User: How does a binder cover a protein surface where greasy side chains lie among charged ones? The target is coenzyme PQQ synthesis protein D (PqqD) from Cyanophyceae, and the binder is a nanobody.

Target: MTSSLKLQIPDHIVYQDIDGELVLLDLNQGVYYGLKDVGKRCWELIAENHDRAGIIEAVAQEYDVSPELLISDLDALFADFTSKGLVTIAE

Starting design: QVQLVETGGGLVQAGGSLRLSCAASGSTFFIYYFGWFRQAPGKEREFVATIRWLFGGTYYADSVKGRFTISRDNGKNMVYLQMHSLKPEDTAIYYCAAGQGKNPRRPEEYDYWGQGTQVTVSS

Modelled complex:
């Protein structure tokens, strides 16, 4: 586990909140994604420059979930964002 | 976009078991609930079971509690419905659904639907 793991949003990923859904557009691939609930909240925290520890802490205060399941599901979500090119690991 | 494909339906005698599978393709990280609904001839589509995609949590219709189990494998983008102690009244087309809404029991809260798989329970 890396201390201060931080994700960043590449310039070609644009996003806007439309009627409570966060709509992502990948300008390079021409694809759209929609985020609600946990996914939307995690994206917002990434966009506000929170690192992994900060995102976990914020989500733990906002959702009723065991710490083990929270961390496991959030790490899977971050990996999915990364694999789709929606975020990159900050150096 | 998410596409859903159900498999595992068929004919089974009362008291028997079936396991339905739902393969999700596309990005599922924006989905809040995956659920199973069913529709018998001449009836409205009814809620069977749902599972919260992130952080877990399962919900069942009273008519299936203790007999059906919904589960997930997020690594394979799979949702399952294990059905035991099947009754003739369980006969229906079963639909996998995925949604971003907050009320997992209501079909209008689900944005994506499969084509359905037939389950027939003979007496």
């Amino acid at each position: 586990m890396t201390s201060s793991l931080k994700l960043q949003i590449p310039d070609h990923i644009v996003y806007q909140d439309i009627d409570g859904e966060l709509v992502l557009l990948d300008l390079n691939q021409g694809v759209y994604y929609g985020l609600k609930d946990v996914g939307k909240r995690c994206w917002e925290l990434i966009a506000e420059n929170h690192d992994r520890a900060g995102i976990i802490e914020a989500v733990a205060q906002e959702y009723d979930v065991s710490p083990e399941l929270l961390i496991s599901d959030l790490d899977a979500l971050f990996a999915d964002f990364t694999s789709k090119g929606l975020v990159t690991i900050a150096e | 976009q998410v596409q859903l494909v159900e498999t595992g339906g068929g004919l089974v005698q009362a008291g028997g078991s079936l396991r339905l599978s739902c393969a999700a393709s596309g990005s599922t990280f924006f989905i809040y609930y995956f659920g199973w609904f069913r529709q018998a001839p001449g009836k409205e589509r009814e809620f069977v079971a749902t599972i919260r995609w992130l952080f877990g949590g399962t919900y069942y219709a009273d008519s299936v509690k203790g007999r059906f189990t919904i589960s997930r494998d997020n690594g394979k983008n799979m949702v399952y419905l294990q059905m035991h102690s099947l009754k003739p009244e369980d006969t229906a087309i079963y639909y996998c659904a995925a949604g971003q809404g907050k009320n997992p029991r209501r079909p209008e809260e689900y944005d994506y639907w499969g084509q359905g798989t037939q389950v027939t329970v003979s007496s």

Advisor: It has to bury nonpolar surface while leaving each charge with water or a partner. All structures and outcomes here are computed by a model, and none has been checked by experiment. Residues are numbered sequentially along each chain, without an antibody numbering scheme. Every trial edits the template, meaning the best design so far.

User: The first trial is Thr28Trp/Phe30Ile in CDR1, together with Gly57Arg in CDR2. What happens?

Advisor: The starting design has no reliable pose, so the old residues have no contacts to describe. The predicted effect is strongly positive, and this becomes the template. Trp28 lies against the target's Tyr33, Leu35, Phe81, Lys84 and Leu86, Ile30 meets its Ala76 and Leu77, and Arg57 finds no lasting partner. Nonpolar burial probably helps, but this trial cannot divide the credit among the edits.

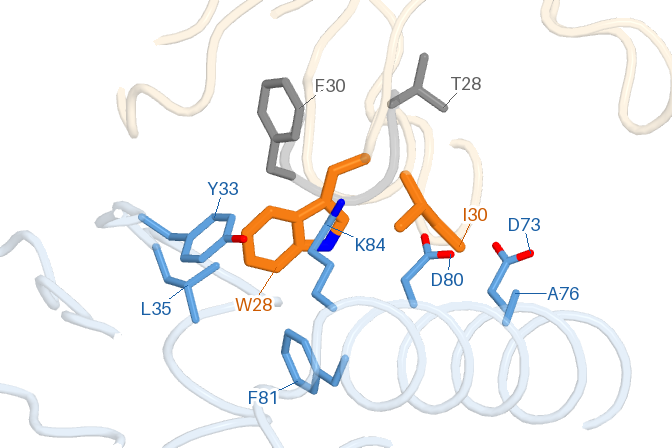
Thr28Trp and Phe30Ile near the target's Tyr33, Leu35, Ala76 and Phe81, with the old binder overlaid on the new pose, old side chains gray, new ones orange and target residues blue. These views use one predicted model apiece and draw its polar contacts as dashes; the discussion ignores those that don't recur across predictions.

User: What if Trp28Thr reverses just one of those edits?

Advisor: This takes the indole off the target patch around Leu35 and Phe81. The variant scores below the template, so Trp28 stays. The model can no longer place the binder with confidence, which suggests that small, polar threonine cannot cover this broad, mostly nonpolar surface.

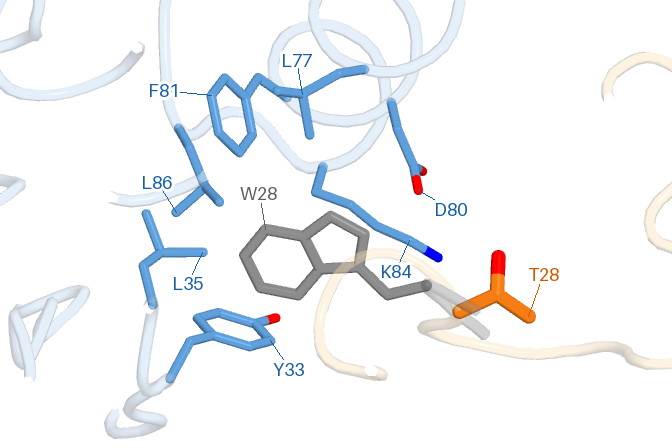
Trp28Thr beside the target's Tyr33, Leu35, Phe81, Lys84 and Leu86.

User: How does Gly56Glu in CDR2 fare?

Advisor: Gly56 only grazes the target's Leu69. The predicted effect is neutral, and the template keeps glycine. Glu56 does rest against Leu69, but a leucine offers its charge nothing, so the added contact may be worth little.

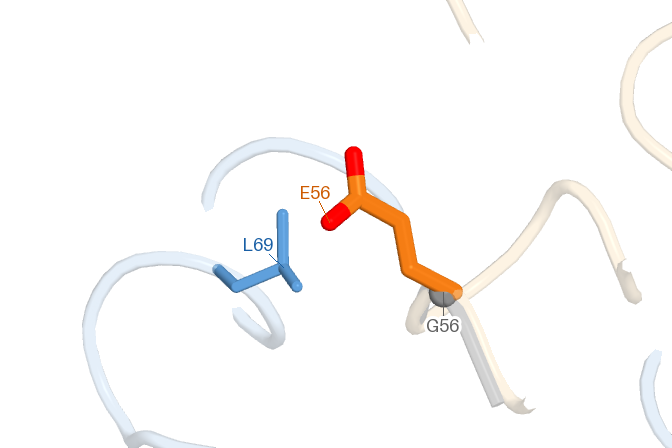
Gly56Glu next to the target's Leu69.

User: And Arg57Leu, next door?

Advisor: Arg57 has no consistent contact with the target. The edit is expected to reduce affinity and is dropped. Leu57 makes no steady contact either, so contacts don't explain the loss. A positive charge may be useful at a distance from this acidic target.

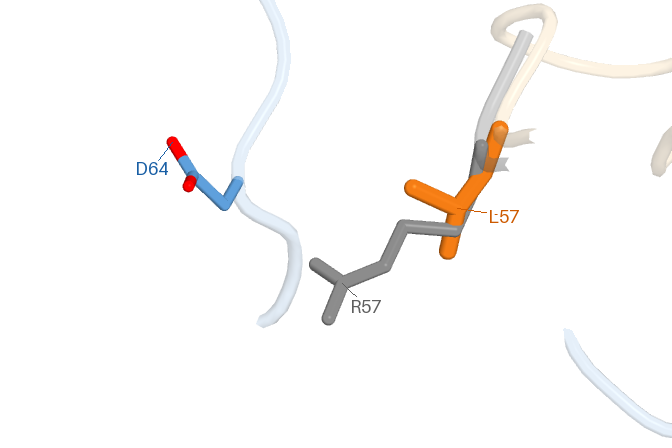
Arg57Leu with the target's Asp64.

User: What does Phe55Asp do?

Advisor: Phe55, in CDR2, nestles among the target's Val38, Val59, Tyr63, Val65, Leu70, Asp73 and Leu74, with a backbone hydrogen bond to Asp73. The variant is predicted to bind far worse and is discarded. No dependable pose remains. Aspartate would probably leave this greasy pocket underfilled while putting a negative charge near Asp73.

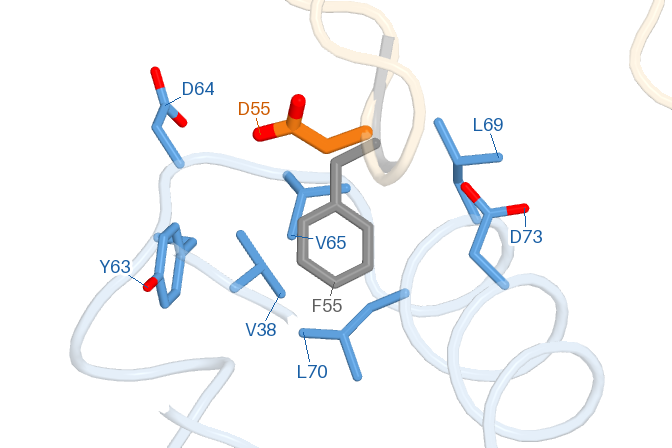
Phe55Asp laid onto the template's pose, near the target's Val38, Tyr63, Val65, Leu70 and Asp73.

User: What about the combination Ile30Lys/Leu54Ile/Arg57Tyr?

Advisor: Ile30 touches the target's Ala76 and Leu77, Leu54 touches its Val38 and Asp73, and Arg57 has no fixed partner. The combination is far inferior by the score, and the template stands. The pose becomes uncertain. Lysine on a nonpolar patch is one suspect and the loss of arginine another, but no single edit can be blamed.

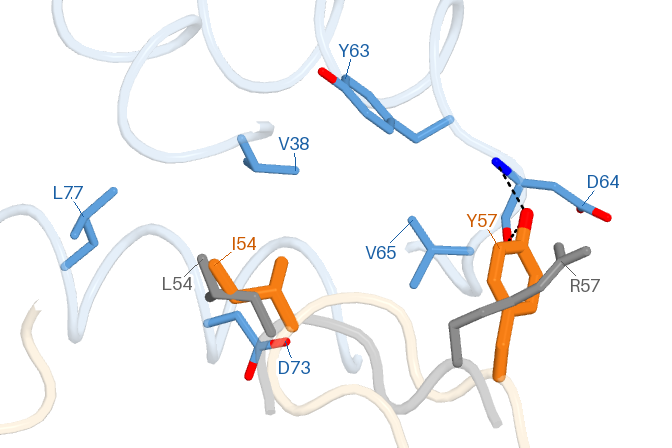
Leu54Ile and Arg57Tyr with the target's Val38, Tyr63, Asp73 and Leu77.

User: Suppose the only edit is Leu54Arg.

Advisor: Leu54 sits against the target's Val38 and Asp73. The predicted effect is strongly negative, so the edit is left behind. The model finds no convincing pose. Although arginine could in principle pair with Asp73, the space beside Val38 seems to favor a compact nonpolar side chain.

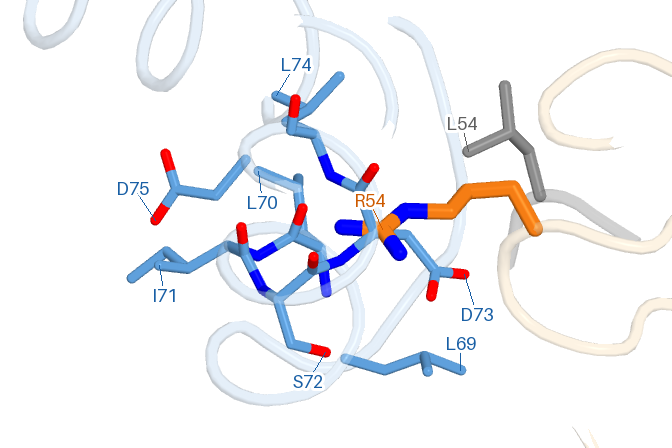
Leu54Arg laid onto the template's pose, beside the target's stretch from Leu69 to Asp75.

User: How does CDR2 respond to Arg52Tyr/Leu54Phe/Phe55Ala?

Advisor: Arg52 forms a salt bridge with the target's Asp37 and touches its Val38. Leu54 also meets Val38, and Phe55 fills the adjoining pocket. This variant scores far below the template and is set aside. It has no reliable pose. Losing the ion pair, adding bulk at 54 and emptying the pocket could each contribute, and their effects cannot be separated here.

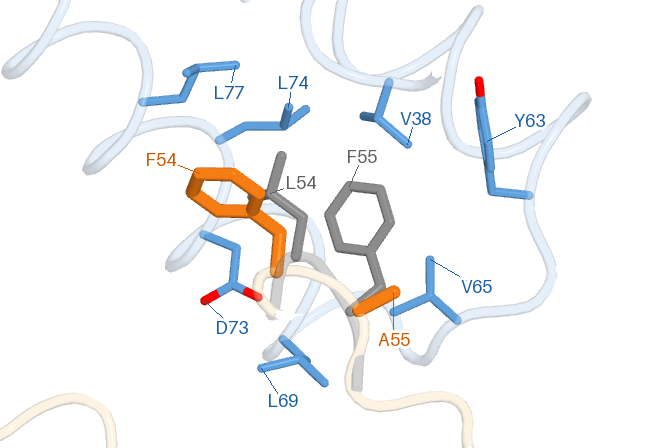
Leu54Phe and Phe55Ala laid onto the template's pose, near the target's Val38, Tyr63, Asp73 and Leu74.

User: Back in CDR1, what comes of Ile31Val?

Advisor: Ile31 just brushes the target's Gly34, Leu35 and Leu77. The edit is expected to reduce affinity sharply and is not kept. The binder loses its defined placement, which is more than such light contacts would explain. Valine, one carbon smaller, may fall short of the target surface.

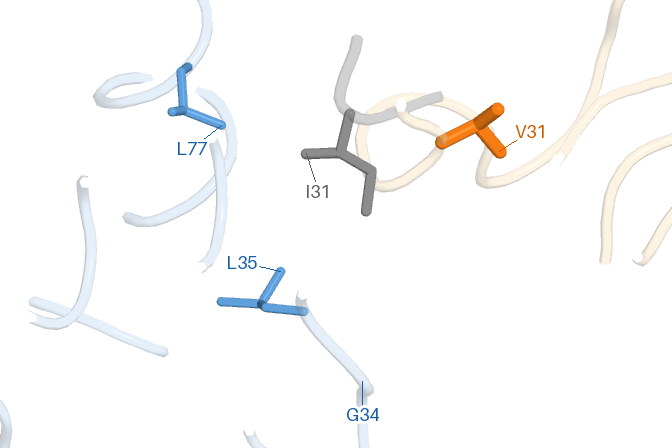
Ile31Val laid onto the template's pose, facing the target's Gly34, Leu35 and Leu77.

User: What about Leu54Ile by itself?

Advisor: Leu54 contacts the target's Val38 and Asp73. The variant is predicted to bind better and becomes the template. Ile54 keeps both contacts and adds the target's Leu77, probably because branching nearer the backbone fits this space more snugly. The earlier loss with Ile30Lys/Leu54Ile/Arg57Tyr therefore likely came from the other edits or from their combination.

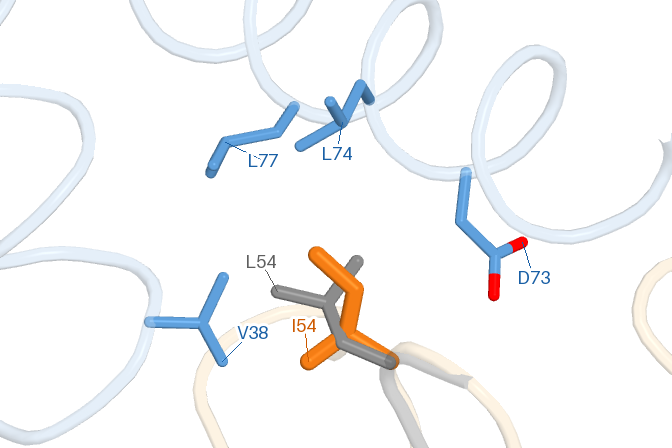
Leu54Ile among the target's Val38, Asp73, Leu74 and Leu77.

User: With Ile54 in place, how does Gly56Glu do?

Advisor: Gly56 now has no steady target contact. The variant is far inferior by the score, so glycine stays. Glu56 again rests on the target's Leu69, and that contact doesn't explain why a previously neutral edit is now costly. The loop may depend more on glycine's flexibility once Ile54 is present.

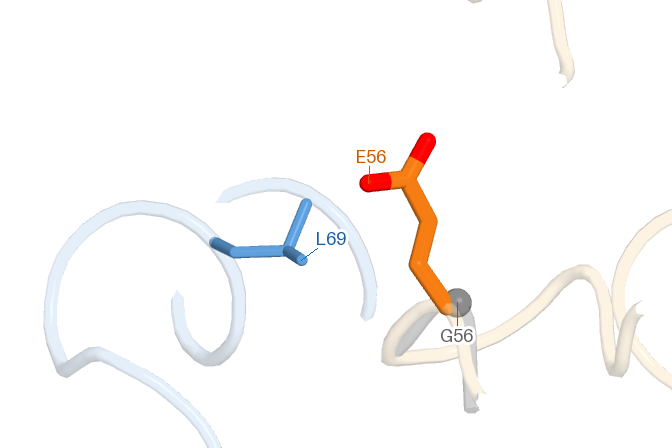
Gly56Glu in the Ile54 template, near the target's Leu69.

User: What happens with Phe55Ile?

Advisor: Phe55 still occupies the target pocket lined by Val38, Val59, Tyr63, Val65, Leu70 and Leu74. The predicted effect is negative and large, and the template is unchanged. With no trustworthy pose left, it appears that being nonpolar is not enough: isoleucine lacks the ring's reach and flat shape.

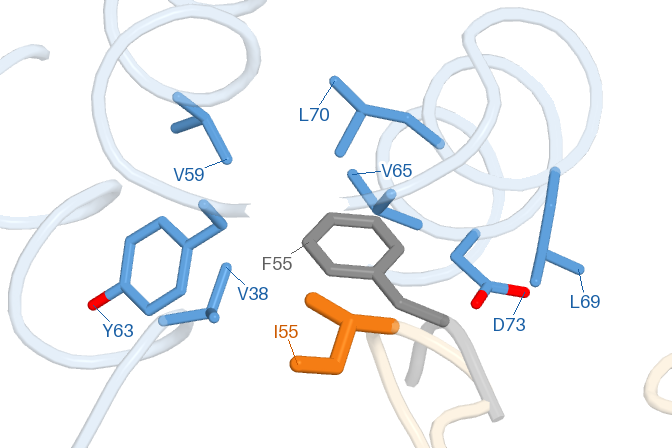
Phe55Ile with the target's Val38, Val59, Tyr63, Val65 and Leu70.

User: And Phe55Pro?

Advisor: Besides filling that pocket, Phe55 makes the backbone hydrogen bond to the target's Asp73. Proline scores far below it and is not adopted. The model cannot settle on a pose. Proline's small ring would leave much of the pocket empty, and it also restricts the loop and has no backbone NH to donate.

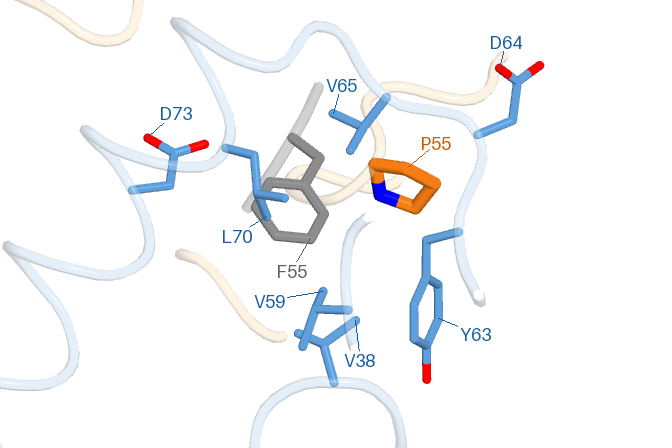
Phe55Pro with the target's Val38, Val59, Tyr63, Leu70 and Asp73.

User: In CDR3, what is the effect of Gln100Asp?

Advisor: Gln100 hydrogen bonds to the backbone of the target's Gly34 and Lys36, and also leans on Lys36. Affinity is expected to fall steeply, so glutamine remains. The variant has no well-defined pose. Aspartate is shorter and cannot donate hydrogen bonds as an amide does, which may outweigh any attraction to the lysine.

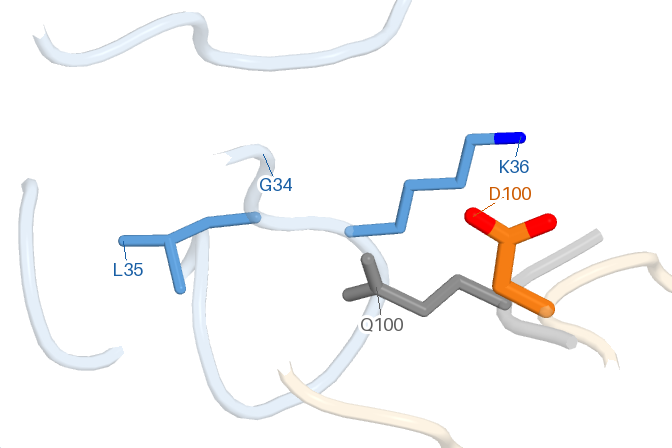
Gln100Asp beside the target's Gly34, Leu35 and Lys36.

User: How about Ile31Leu?

Advisor: In the current template, Ile31 rests on the target's Leu35. The variant is superior by the score and becomes the template. Leu31 contacts the target's Gly39 and Leu77 instead, while the binder's Gln100 loses its hydrogen bond and packing with Lys36. Leucine branches farther from the backbone, so extra reach may explain the gain, consistent with the result for the smaller valine.

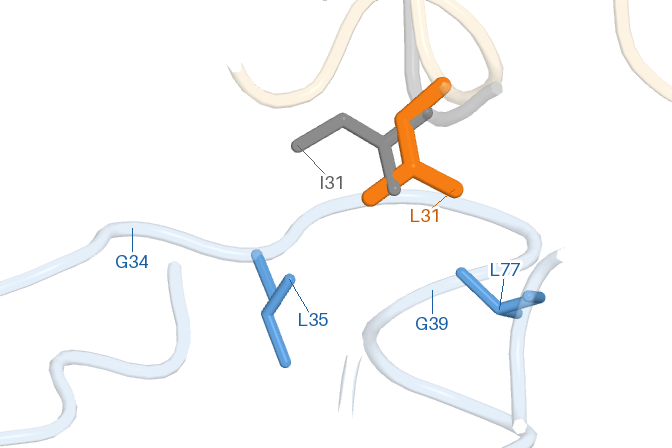
Ile31Leu among the target's Gly34, Leu35, Gly39 and Leu77.

User: What does Lys102Val do in CDR3?

Advisor: Lys102 holds no regular contact with the target. The variant scores about level with the template and is not carried forward. Val102 touches the target's Lys36, but a contact with a flexible, charged side chain probably adds little.

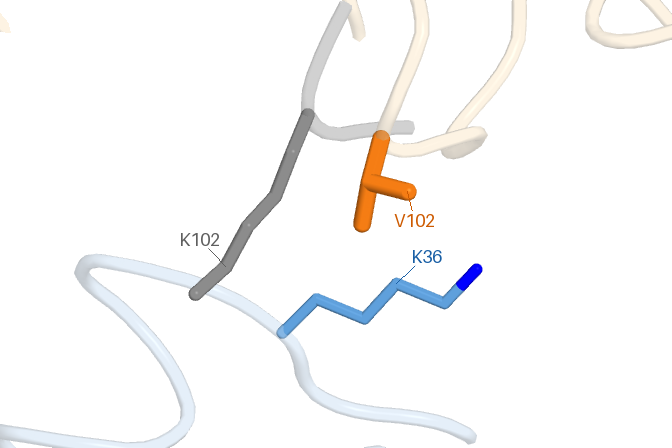
Lys102Val next to the target's Lys36.

User: And Phe34Tyr, at the end of CDR1?

Advisor: The binder's Phe34 makes no steady contact with the target. The variant is predicted to bind worse, so phenylalanine is retained. Tyr34 has no steady contact either, but Leu31 loses touch with the target's Gly39. The added hydroxyl may disturb the packing that positions CDR1.

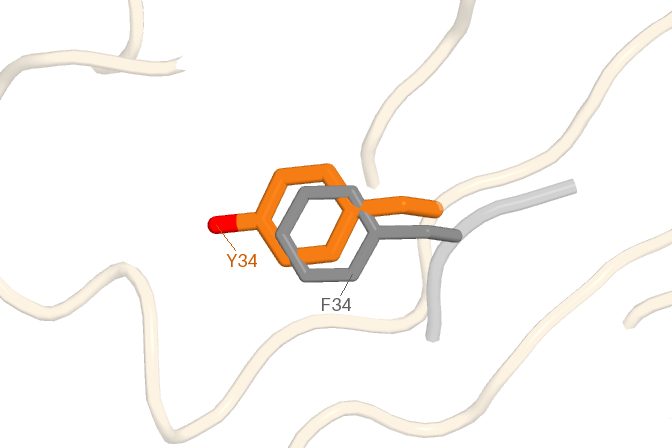
Phe34Tyr, with no target residue close enough to be drawn.

User: What about Phe29Leu in the same loop?

Advisor: Phe29 likewise has no persistent target partner. The predicted effect is negative, and the edit is dropped. Leu29 gains no contact, and Leu31 again loses the target's Gly39. The ring may brace the loop from within, holding its neighbors against the target.

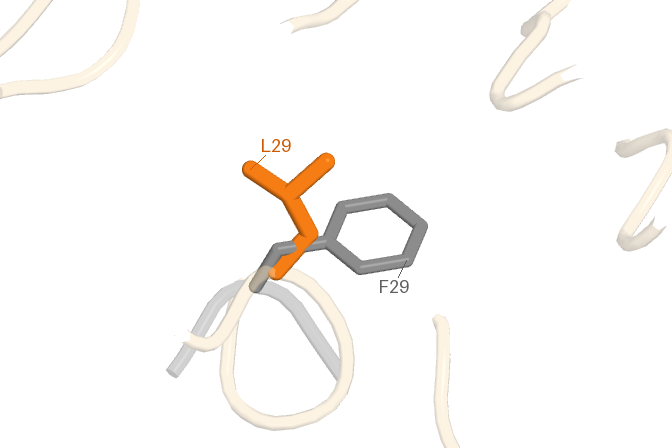
Phe29Leu, with no target residue near enough to appear.

User: How does Phe55Tyr fare?

Advisor: Phe55 fills the target pocket bounded by Val38, Val59, Tyr63, Val65, Leu70 and Leu74, and its backbone bonds to Asp73. Tyrosine is expected to reduce affinity greatly, so the template holds. No credible pose emerges. The ring is preserved, but the pocket probably has neither room nor a partner for a hydroxyl.

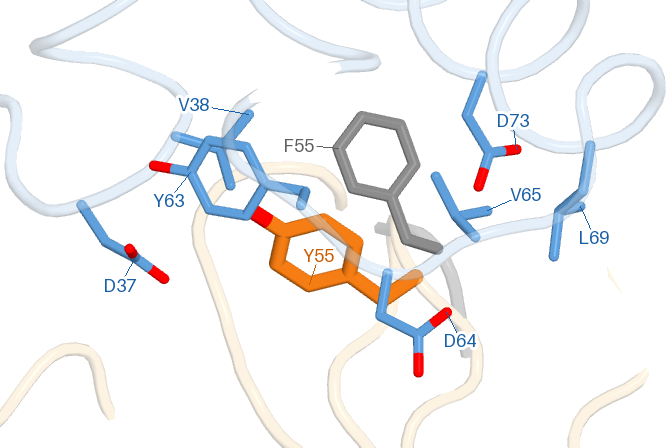
Phe55Tyr laid onto the template's pose, near the target's Val38, Tyr63, Val65 and Asp73.

User: Which design is best overall?

Advisor: It is the one carrying Thr28Trp/Phe30Ile/Ile31Leu/Leu54Ile/Gly57Arg. It scores far above the starting design, though its predicted interface is only moderately confident.

Final design: QVQLVETGGGLVQAGGSLRLSCAASGSWFILYYFGWFRQAPGKEREFVATIRWIFGRTYYADSVKGRFTISRDNGKNMVYLQMHSLKPEDTAIYYCAAGQGKNPRRPEEYDYWGQGTQVTVSS

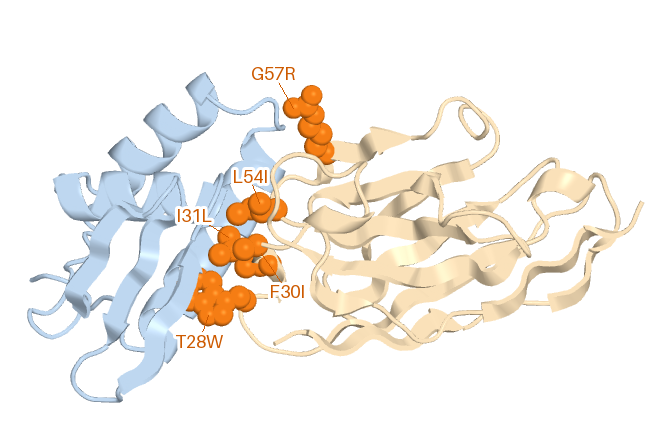
The whole final complex, with the target pale blue, the binder pale orange and the side chains that differ from the start as orange spheres.

User: What does this target want from a binder?

Advisor: The predictions favor two aromatic anchors: Trp28 on the target patch around Leu35 and Phe81, and Phe55 in the pocket around Val38 and Leu70, where no tested replacement is tolerated. Between them, they favor aliphatic side chains, with Leu31 and Ile54 converging on the target's Leu77. Ile30 joins them there, although it is never tested alone.

The target's acids have partners in the model. Its Asp37 pairs with the binder's Arg52 and Tyr33, and its Asp73 with the framework's Arg72 and the backbone of Phe55. These bonds are not individually tested. The predictions also favor keeping the binder's Phe29, Phe34, Gly56 and Arg57 despite their lack of steady contacts, and Gln100 over aspartate.

They argue against charge at 54 or 55, a smaller side chain at 28, 31 or 55, and even an added hydroxyl at 34 or 55.